# Editing a minibinder against a Micrococcales HNH protein

The target is an HNH endonuclease signature motif containing protein from Micrococcales, or possibly one domain of it.

Target sequence: MTRVLTHPETSAVVSVGRQQYRVPADLQRAVRLRDVTCRAPGCGRRSRACDLDHSVAWADGGTTSVGNLACVCRHHHRLKHLPGWSLDHRPDGVLEWTTPDGKRHRTEPESVPPF

Starting binder: SLAERRRRIIRKAMRFLNRLQERREAAGPENEREVFEALLAELAASGDEDAEDTVRYIRYLVA

Backbone model:
């Protein structure tokens, strides 16, 4: 098997939907460039050290797509699964985190567009 | 402010990519590059004051 399942010149990979859980390299690149750091409130862990986290879990029907992935460090990945924690990945790329006390925290991609 | 403009560009880019991913998930993988380029050209021609920067950022993310 080749390391590339699609041809970059013929496909703009922003989603592989439900075809596979594993995040293709081009999609990983896009998500890490967008997020720069862990998307949890106040976290500065660099995206290269983060998991690519499905905002809607794969088991719950979440897609492998730019709109359903975010860089989240291992620590916050574990917290996200504890009772009282939830995450909403908005269509505009804003994440809304809910903590057990019911408070909401919004994070935006940390990317600095090159202009 | 510059920070506000950057956030606006990123949000517009994410909305664009979200629409593209939804089309791919509904229609399947064929011709995704052609659809991407057509939609991006439409954005570039839209008259949106942020169009140029939004297109540039989208191309930065998507190889």

Every structure and binding effect described here comes from computer prediction rather than a laboratory test.

## The middle of helix 1 and the end of helix 3

The first variant gives the binder phenylalanine in place of both Met14 and Leu17, asparagine in place of Glu32 and tryptophan in place of Arg56. Met14 lies against the target's Arg34, Asp92 and Gly93, and Arg56 against its Phe115, while the other two only graze it. Following these edits, the target is predicted to be bound far more weakly than by the starting design. No reliable pose emerges, perhaps because rigid rings cannot fit where flexible chains did.

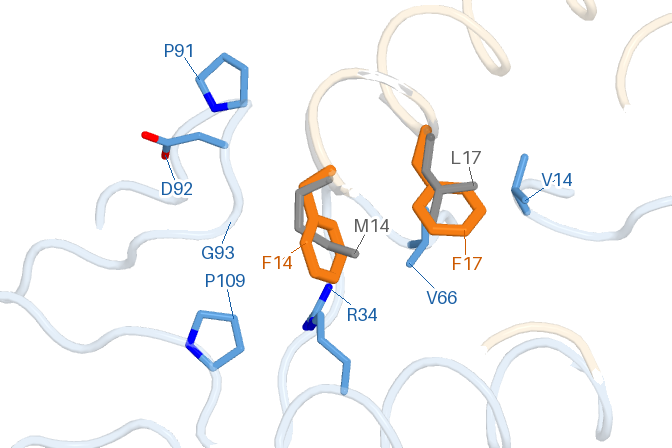
Phenylalanine in place of Met14 and Leu17, overlaid on the starting pose near target Arg34, Val66 and Asp92, with old side chains gray, new ones orange and target residues blue. Only one of the repeated predictions is pictured each time, with dashes for its possible hydrogen bonds; some don't hold up in repeat predictions, and the text doesn't count them.

The next variant has isoleucine in place of Arg24, glycine in place of Glu30, methionine in place of Leu39 and glutamate in place of Tyr60. Arg24 hydrogen-bonds to the backbone of target Ser15, Tyr60 rests on target Leu33 and Pro114, and the others make no lasting contact. The computed outcome for engagement of the target is a large loss. Ile24 cannot supply the hydrogen bond, and Glu60 keeps Pro114 but leaves Leu33, a nonpolar surface that probably suits a ring better than a charge.

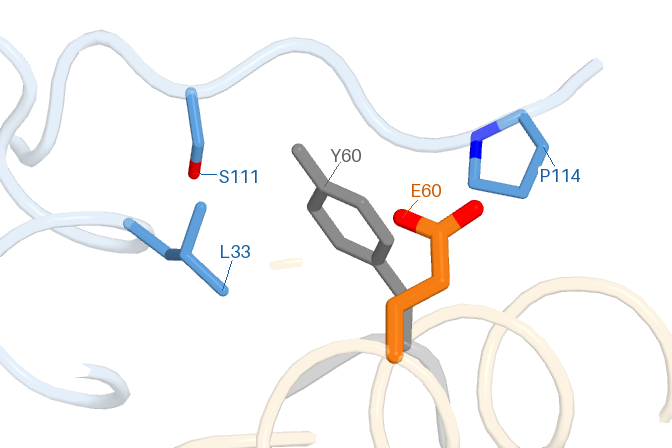
Glutamate in place of Tyr60, with target Leu33, Ser111 and Pro114.

Another variant carries glutamine in place of Asn18, valine in place of Gln21, glutamate in place of Arg33 and arginine in place of Tyr60. Asn18, Arg33 and Tyr60 touch the target's Pro91, Ala12 and Leu33 respectively, and Gln21 hydrogen-bonds to its Ser65 and Gly67 backbone. This variant shows greatly reduced predicted binding and has no dependable pose. Valine's side chain cannot form those bonds, and a charge again replaces the ring at 60; either could contribute.

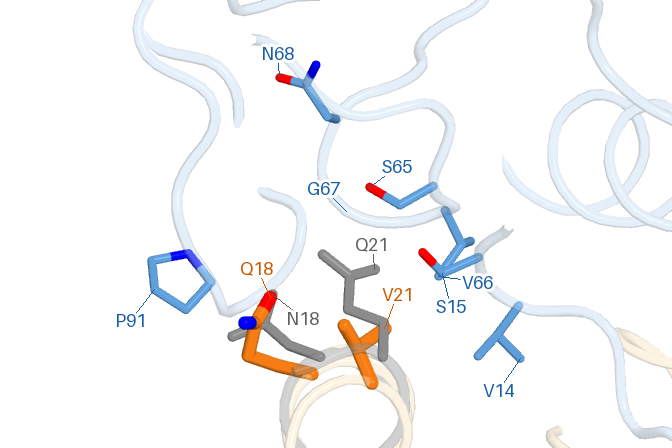
Valine in place of Gln21 and glutamine in place of Asn18, overlaid on the starting pose near target Ser65, Gly67 and Pro91.

Next come asparagine in place of Met14, alanine in place of Glu25 and, again, glutamate in place of Arg33. Besides altering the contacts of Met14 and Arg33, this changes a residue that hydrogen-bonds to target Ser15 and Thr63. Relative to the starting design, modelled binding deteriorates sharply. No convincing complex forms, possibly because short, polar asparagine fills methionine's site poorly and alanine gives up the hydrogen bonds.

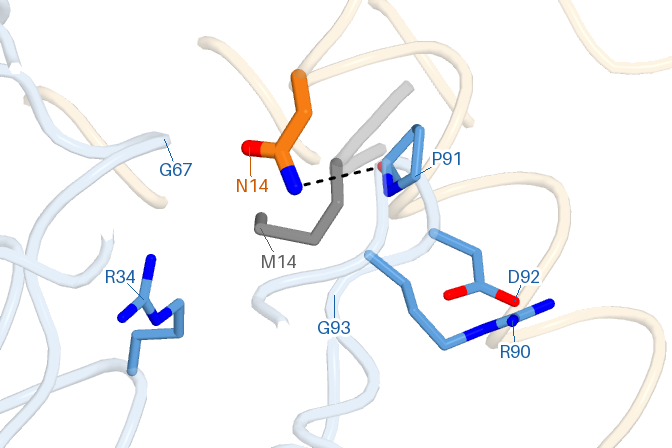
Asparagine in place of Met14, with target Arg34, Asp92 and Gly93.

## Contacts with the target's Asp92 and Phe115

This variant has valine in place of Arg15, glutamate in place of Arg33, asparagine in place of Asp53 and glutamine in place of Ala63. Arg15 forms a salt bridge with the target's Asp92, Arg33 touches its Ala12, Asp53 meets its Phe115 and Ala63 brushes its Arg29. With these edits, the target is expected to be bound better, and all four are carried forward.

Val15 still touches Asp92, Asn53 keeps Phe115, Glu33 has no stable contact and Gln63 skims target Ser11. Binder Met14 gains target Val66 and binder Arg24 bonds to the target's Ala12 backbone, although binder Gln21 loses its bond to target Ser65. A neutral amide may suit the Phe115 ring better than a carboxylate, but no single edit can take the credit. Glu33 is evidently tolerable, at least in this company.

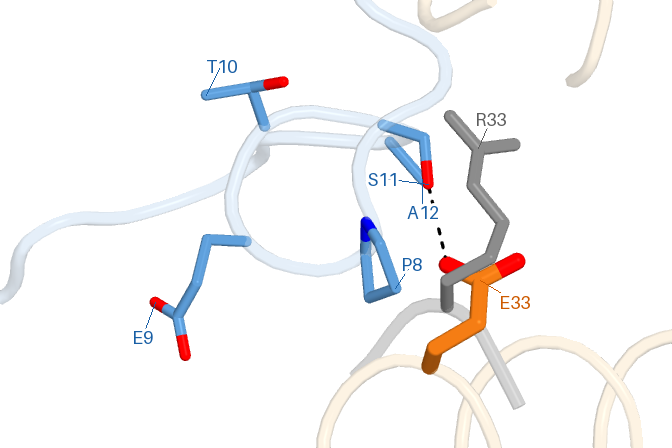
Glutamate in place of Arg33, with target Thr10, Ser11 and Ala12.

On that new base go lysine in place of both Arg6 and Arg56, and leucine in place of Met14. Arg6 covers target Val112 and Pro113, Arg56 lies on target Phe115, and Met14 sits amid target Arg34, Val66, Asp92 and Gly93. The predicted result is a large loss of engagement. Lys6 retains only Pro113, Lys56 lets go of the target and Leu14 hardly reaches it. These conservative edits keep charge or hydrophobicity, so reach and shape are probably what is missing.

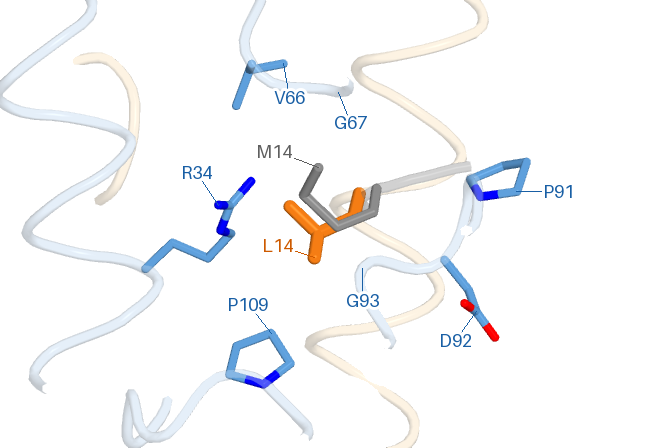
Leucine in place of Met14, with target Arg34, Val66, Asp92 and Gly93.

The following variant takes glutamate in place of Arg7, leucine in place of Glu33 and alanine in place of Asn53. Arg7 lies against the target's Glu108 and Asn53 against its Phe115, while Glu33 is free. The variant shows much weaker computed binding than the best design so far. Its placement is uncertain, but Glu7 would bring one negative charge close to another, and alanine offers Phe115 little surface.

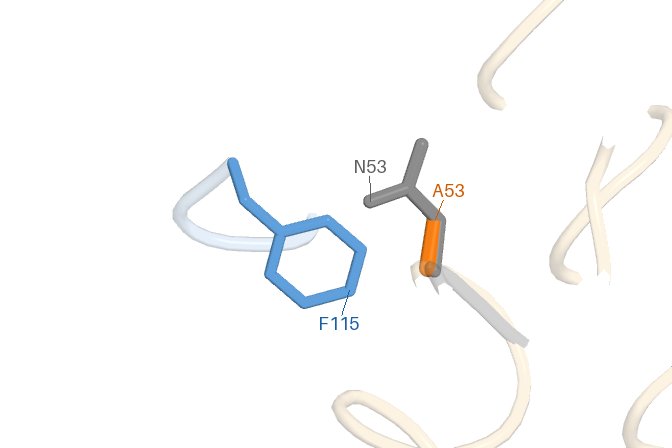
Alanine in place of Asn53, overlaid on the earlier pose beside target Phe115.

Now the binder receives histidine in place of Val15, methionine in place of Glu33 and isoleucine in place of Asn53. Val15 touches target Asp92, Asn53 touches target Phe115 and Glu33 has no regular partner. Against the best design so far, predicted binding falls steeply. Ile53 reaches both Pro114 and Phe115 on the target, but His15 and Met33 hold no contact. The binder shifts and its Arg11 loses a salt bridge to target Glu108, so the local gain may come at the expense of the wider fit.

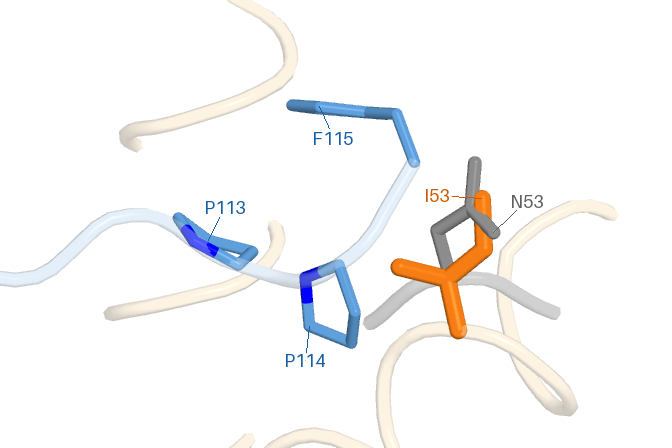
Isoleucine in place of Asn53, with target Pro113, Pro114 and Phe115.

## Along helix 1 and beside the target's Arg34

Here the edits are glutamine in place of Arg6, histidine in place of Leu17, asparagine in place of Pro29 and serine in place of Val62. Arg6 contacts the target's Val112 and Pro113, Leu17 its Val66 and Val62 its Ala12, while Pro29 sits in a loop with no steady contact. After these edits, the target is predicted to be held far less well. No trustworthy pose results, plausibly because three contacts with nonpolar residues get shorter or more polar side chains at once.

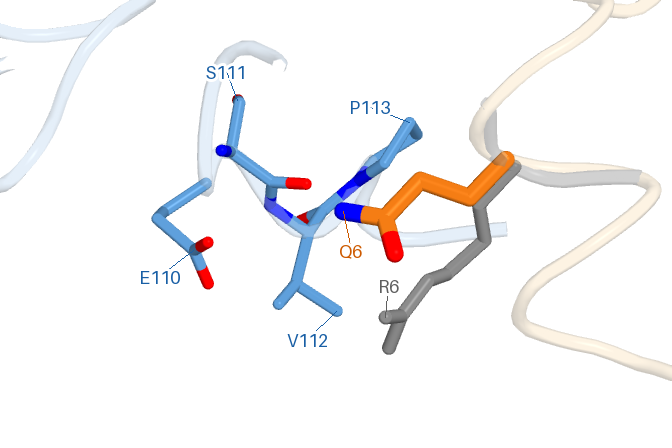
Glutamine in place of Arg6, overlaid on the earlier pose near target Val112 and Pro113.

Phenylalanine in place of Met14 returns, now with lysine in place of Glu33 and tyrosine in place of Phe36. Met14 fills its site by target Arg34 and Val66, Phe36 touches target Ala12 and Glu33 is unengaged. The modelled outcome is a severe loss of engagement, without a settled pose. Aromatic, polar and branched replacements at 14 have all accompanied large losses, which suggests a need for methionine's slender chain, though none was tested alone.

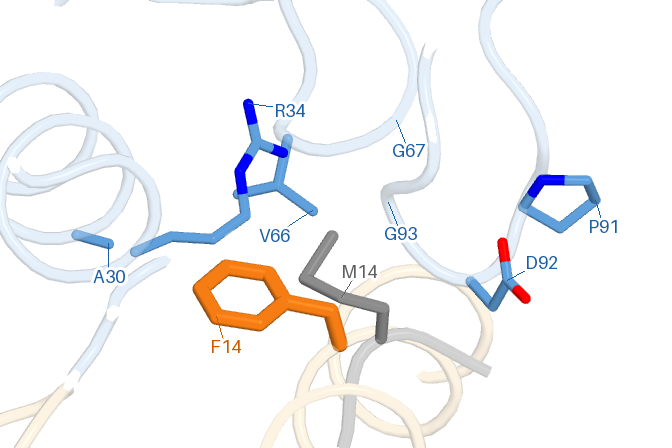
Phenylalanine in place of Met14, with target Arg34, Val66 and Gly93.

The next variant combines valine in place of Arg7, methionine in place of Arg24, alanine in place of Glu33 and threonine in place of Leu61. Arg7 meets the target's Glu108, Arg24 bonds to its Ala12 backbone, Leu61 rests on its Leu33 and Arg34, and Glu33 has no partner. This variant shows sharply reduced predicted binding. Val7 still touches Glu108, but Met24 and Ala33 make no lasting contact, and Thr61 rests on target Ala30 instead. The lost hydrogen bond and thinner nonpolar packing are likely costs.

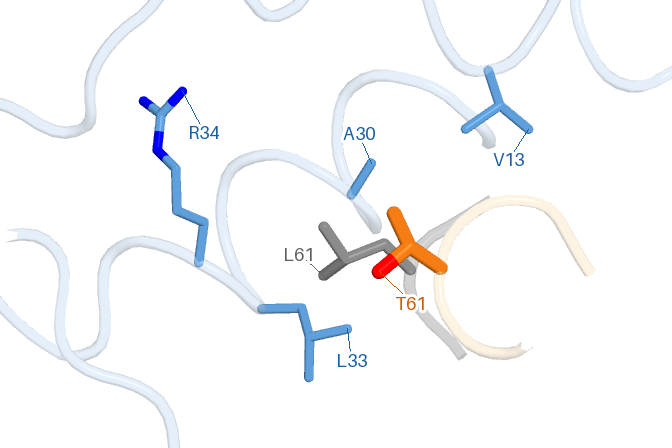
Threonine in place of Leu61, with target Ala30, Leu33 and Arg34.

## Around the target's Thr10 to Val14

This variant brings glutamate in place of Pro29, lysine in place of Glu32 and leucine in place of Val62. Of the old residues, only Val62 consistently touches the target, at Ala12. Relative to the best design so far, computed binding improves, and all three edits are kept.

Lys32 lies against target Ser11 and hydrogen-bonds to its backbone, Leu62 spans target Ala12 and Val14, and Glu29 stays clear. Binder Arg24 and Glu33 also gain contacts with target Thr10, while binder Phe36 leaves Ala12. Lysine can donate a hydrogen bond where glutamate cannot, and leucine extends the nonpolar surface, so both may help.

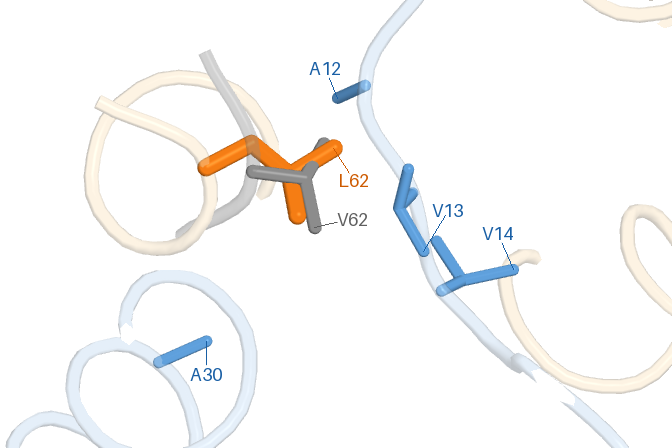
Leucine in place of Val62, with target Ala12, Val13 and Val14.

The updated design then takes serine in place of Glu33 and tyrosine in place of both Phe36 and Leu61. Glu33 now touches the target's Thr10 and Ser11, Phe36 its Thr10, and Leu61 its Leu33 and Arg34. Following these edits, the target is expected to be bound much more poorly. No reliable pose is found; serine may be too short, or the tyrosines too bulky.

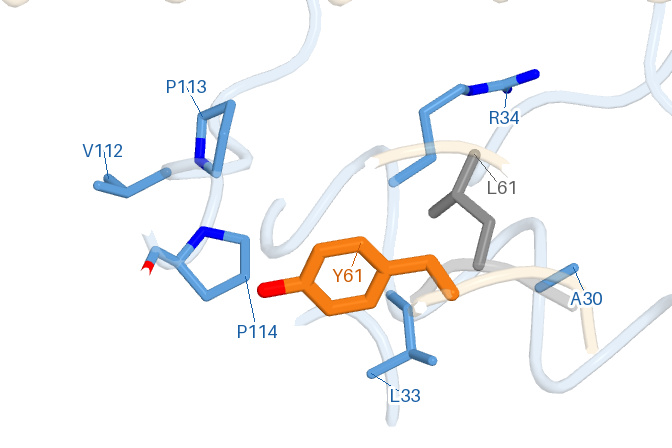
Tyrosine in place of Leu61, overlaid on the earlier pose near target Leu33, Arg34 and Pro114.

Another variant has leucine in place of Glu33, tyrosine in place of Asn53, methionine in place of Arg56 and tryptophan in place of Leu62. Glu33 and Leu62 lie along the target's Thr10 to Val14 stretch, while Asn53 and Arg56 share its Phe115. The predicted effect on engagement is a large loss. With no credible pose, the cause is unclear, though two large rings could crowd the interface.

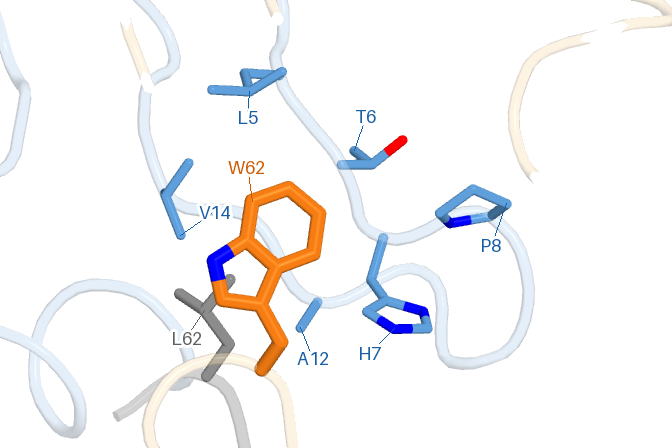
Tryptophan in place of Leu62, with target Pro8, Ala12 and Val14.

## Beside the target's Pro91 and Thr10

Next the binder has methionine in place of Leu17, glycine in place of Asn18 and aspartate in place of Glu37. Leu17 touches the target's Val66, Asn18 hydrogen-bonds to its Pro91 backbone and Glu37 touches its Thr10. The variant shows essentially unchanged predicted binding and is not adopted. Met17 keeps Val66, but Gly18 and Asp37 lose their partners. The pose shifts, and binder Arg6 gains a salt bridge to target Glu108 as binder Arg11 loses one, so gains and losses may cancel.

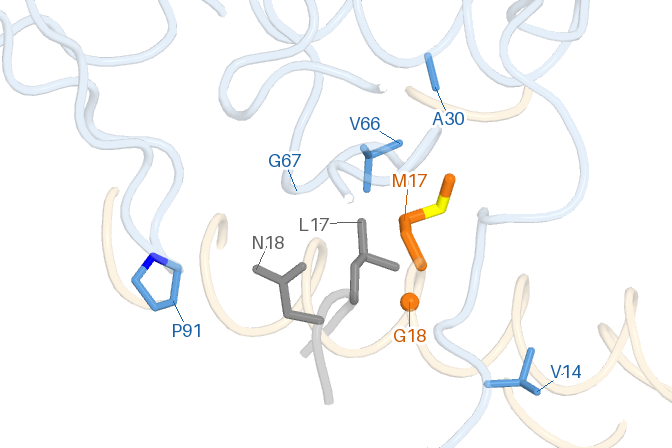
Methionine in place of Leu17 and glycine in place of Asn18, with target Val66, Gly67 and Pro91.

A further variant has methionine in place of Lys32, serine in place of Arg59 and histidine in place of Leu62. Lys32 bonds to the target's Ser11 backbone, Arg59 grazes its Thr6 and Leu62 covers its Ala12 and Val14. Compared with the best design so far, modelled binding deteriorates. The binder shifts, Met32 loses contact, Ser59 only skims the target, and His62 bonds to the target's Thr10 backbone. That bond apparently cannot repay the loss of the lysine's bond and the leucine's packing.

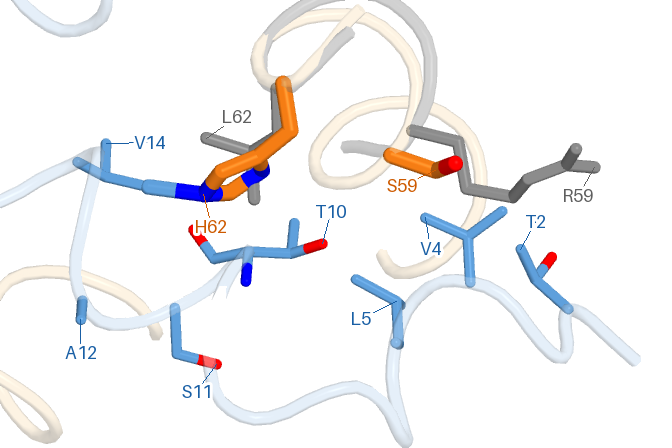
Histidine in place of Leu62 and serine in place of Arg59, with target Leu5, Thr10, Ala12 and Val14.

## What the target wants from a binder

The best design overall carries Val15, Glu29, Lys32, Glu33, Asn53, Leu62 and Gln63. It is predicted to bind better than the start, with a confidently modelled interface.

Final binder: SLAERRRRIIRKAMVFLNRLQERREAAGEENKEEVFEALLAELAASGDEDAENTVRYIRYLLQ

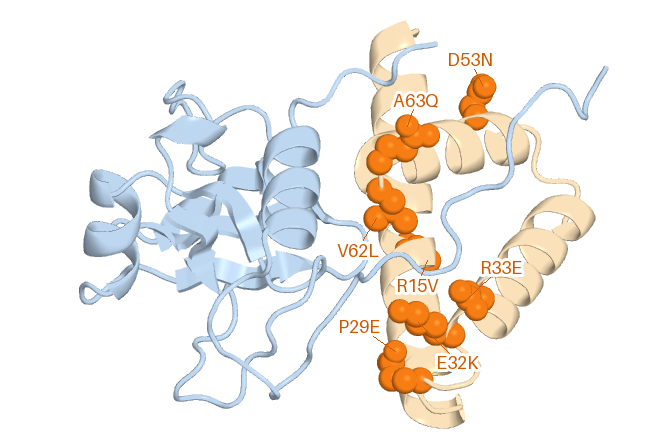
The final complex, with the target pale blue, the binder pale orange and side chains that differ from the start as orange spheres.

Because edits always came in groups, preferences at single positions are inferences. On helix 1, the predictions favor a slender Met14 between the target's Arg34, Val66 and Gly93, with arginines at 7 and 11 facing its Glu108. Binder Arg6 and Ile10 cover target Pro113. The target's backbone from Thr10 to Ala12 suits long hydrogen-bond donors, supplied by binder Arg24 and Lys32, with Glu33 alongside.

On helix 3, they favor Asn53, Arg56 and Tyr57 around target Phe115, an aromatic Tyr60 and an aliphatic Leu61 on target Leu33, and Leu62 across target Ala12 and Val14. The salt bridge from binder position 15 and the hydrogen bond from 18 appear dispensable.

The predictions argue against replacing binder Met14, putting a charge at 60 or an acid at 7, removing the donors at 24 and 32, and placing either polar or bulky side chains at 61 and 62.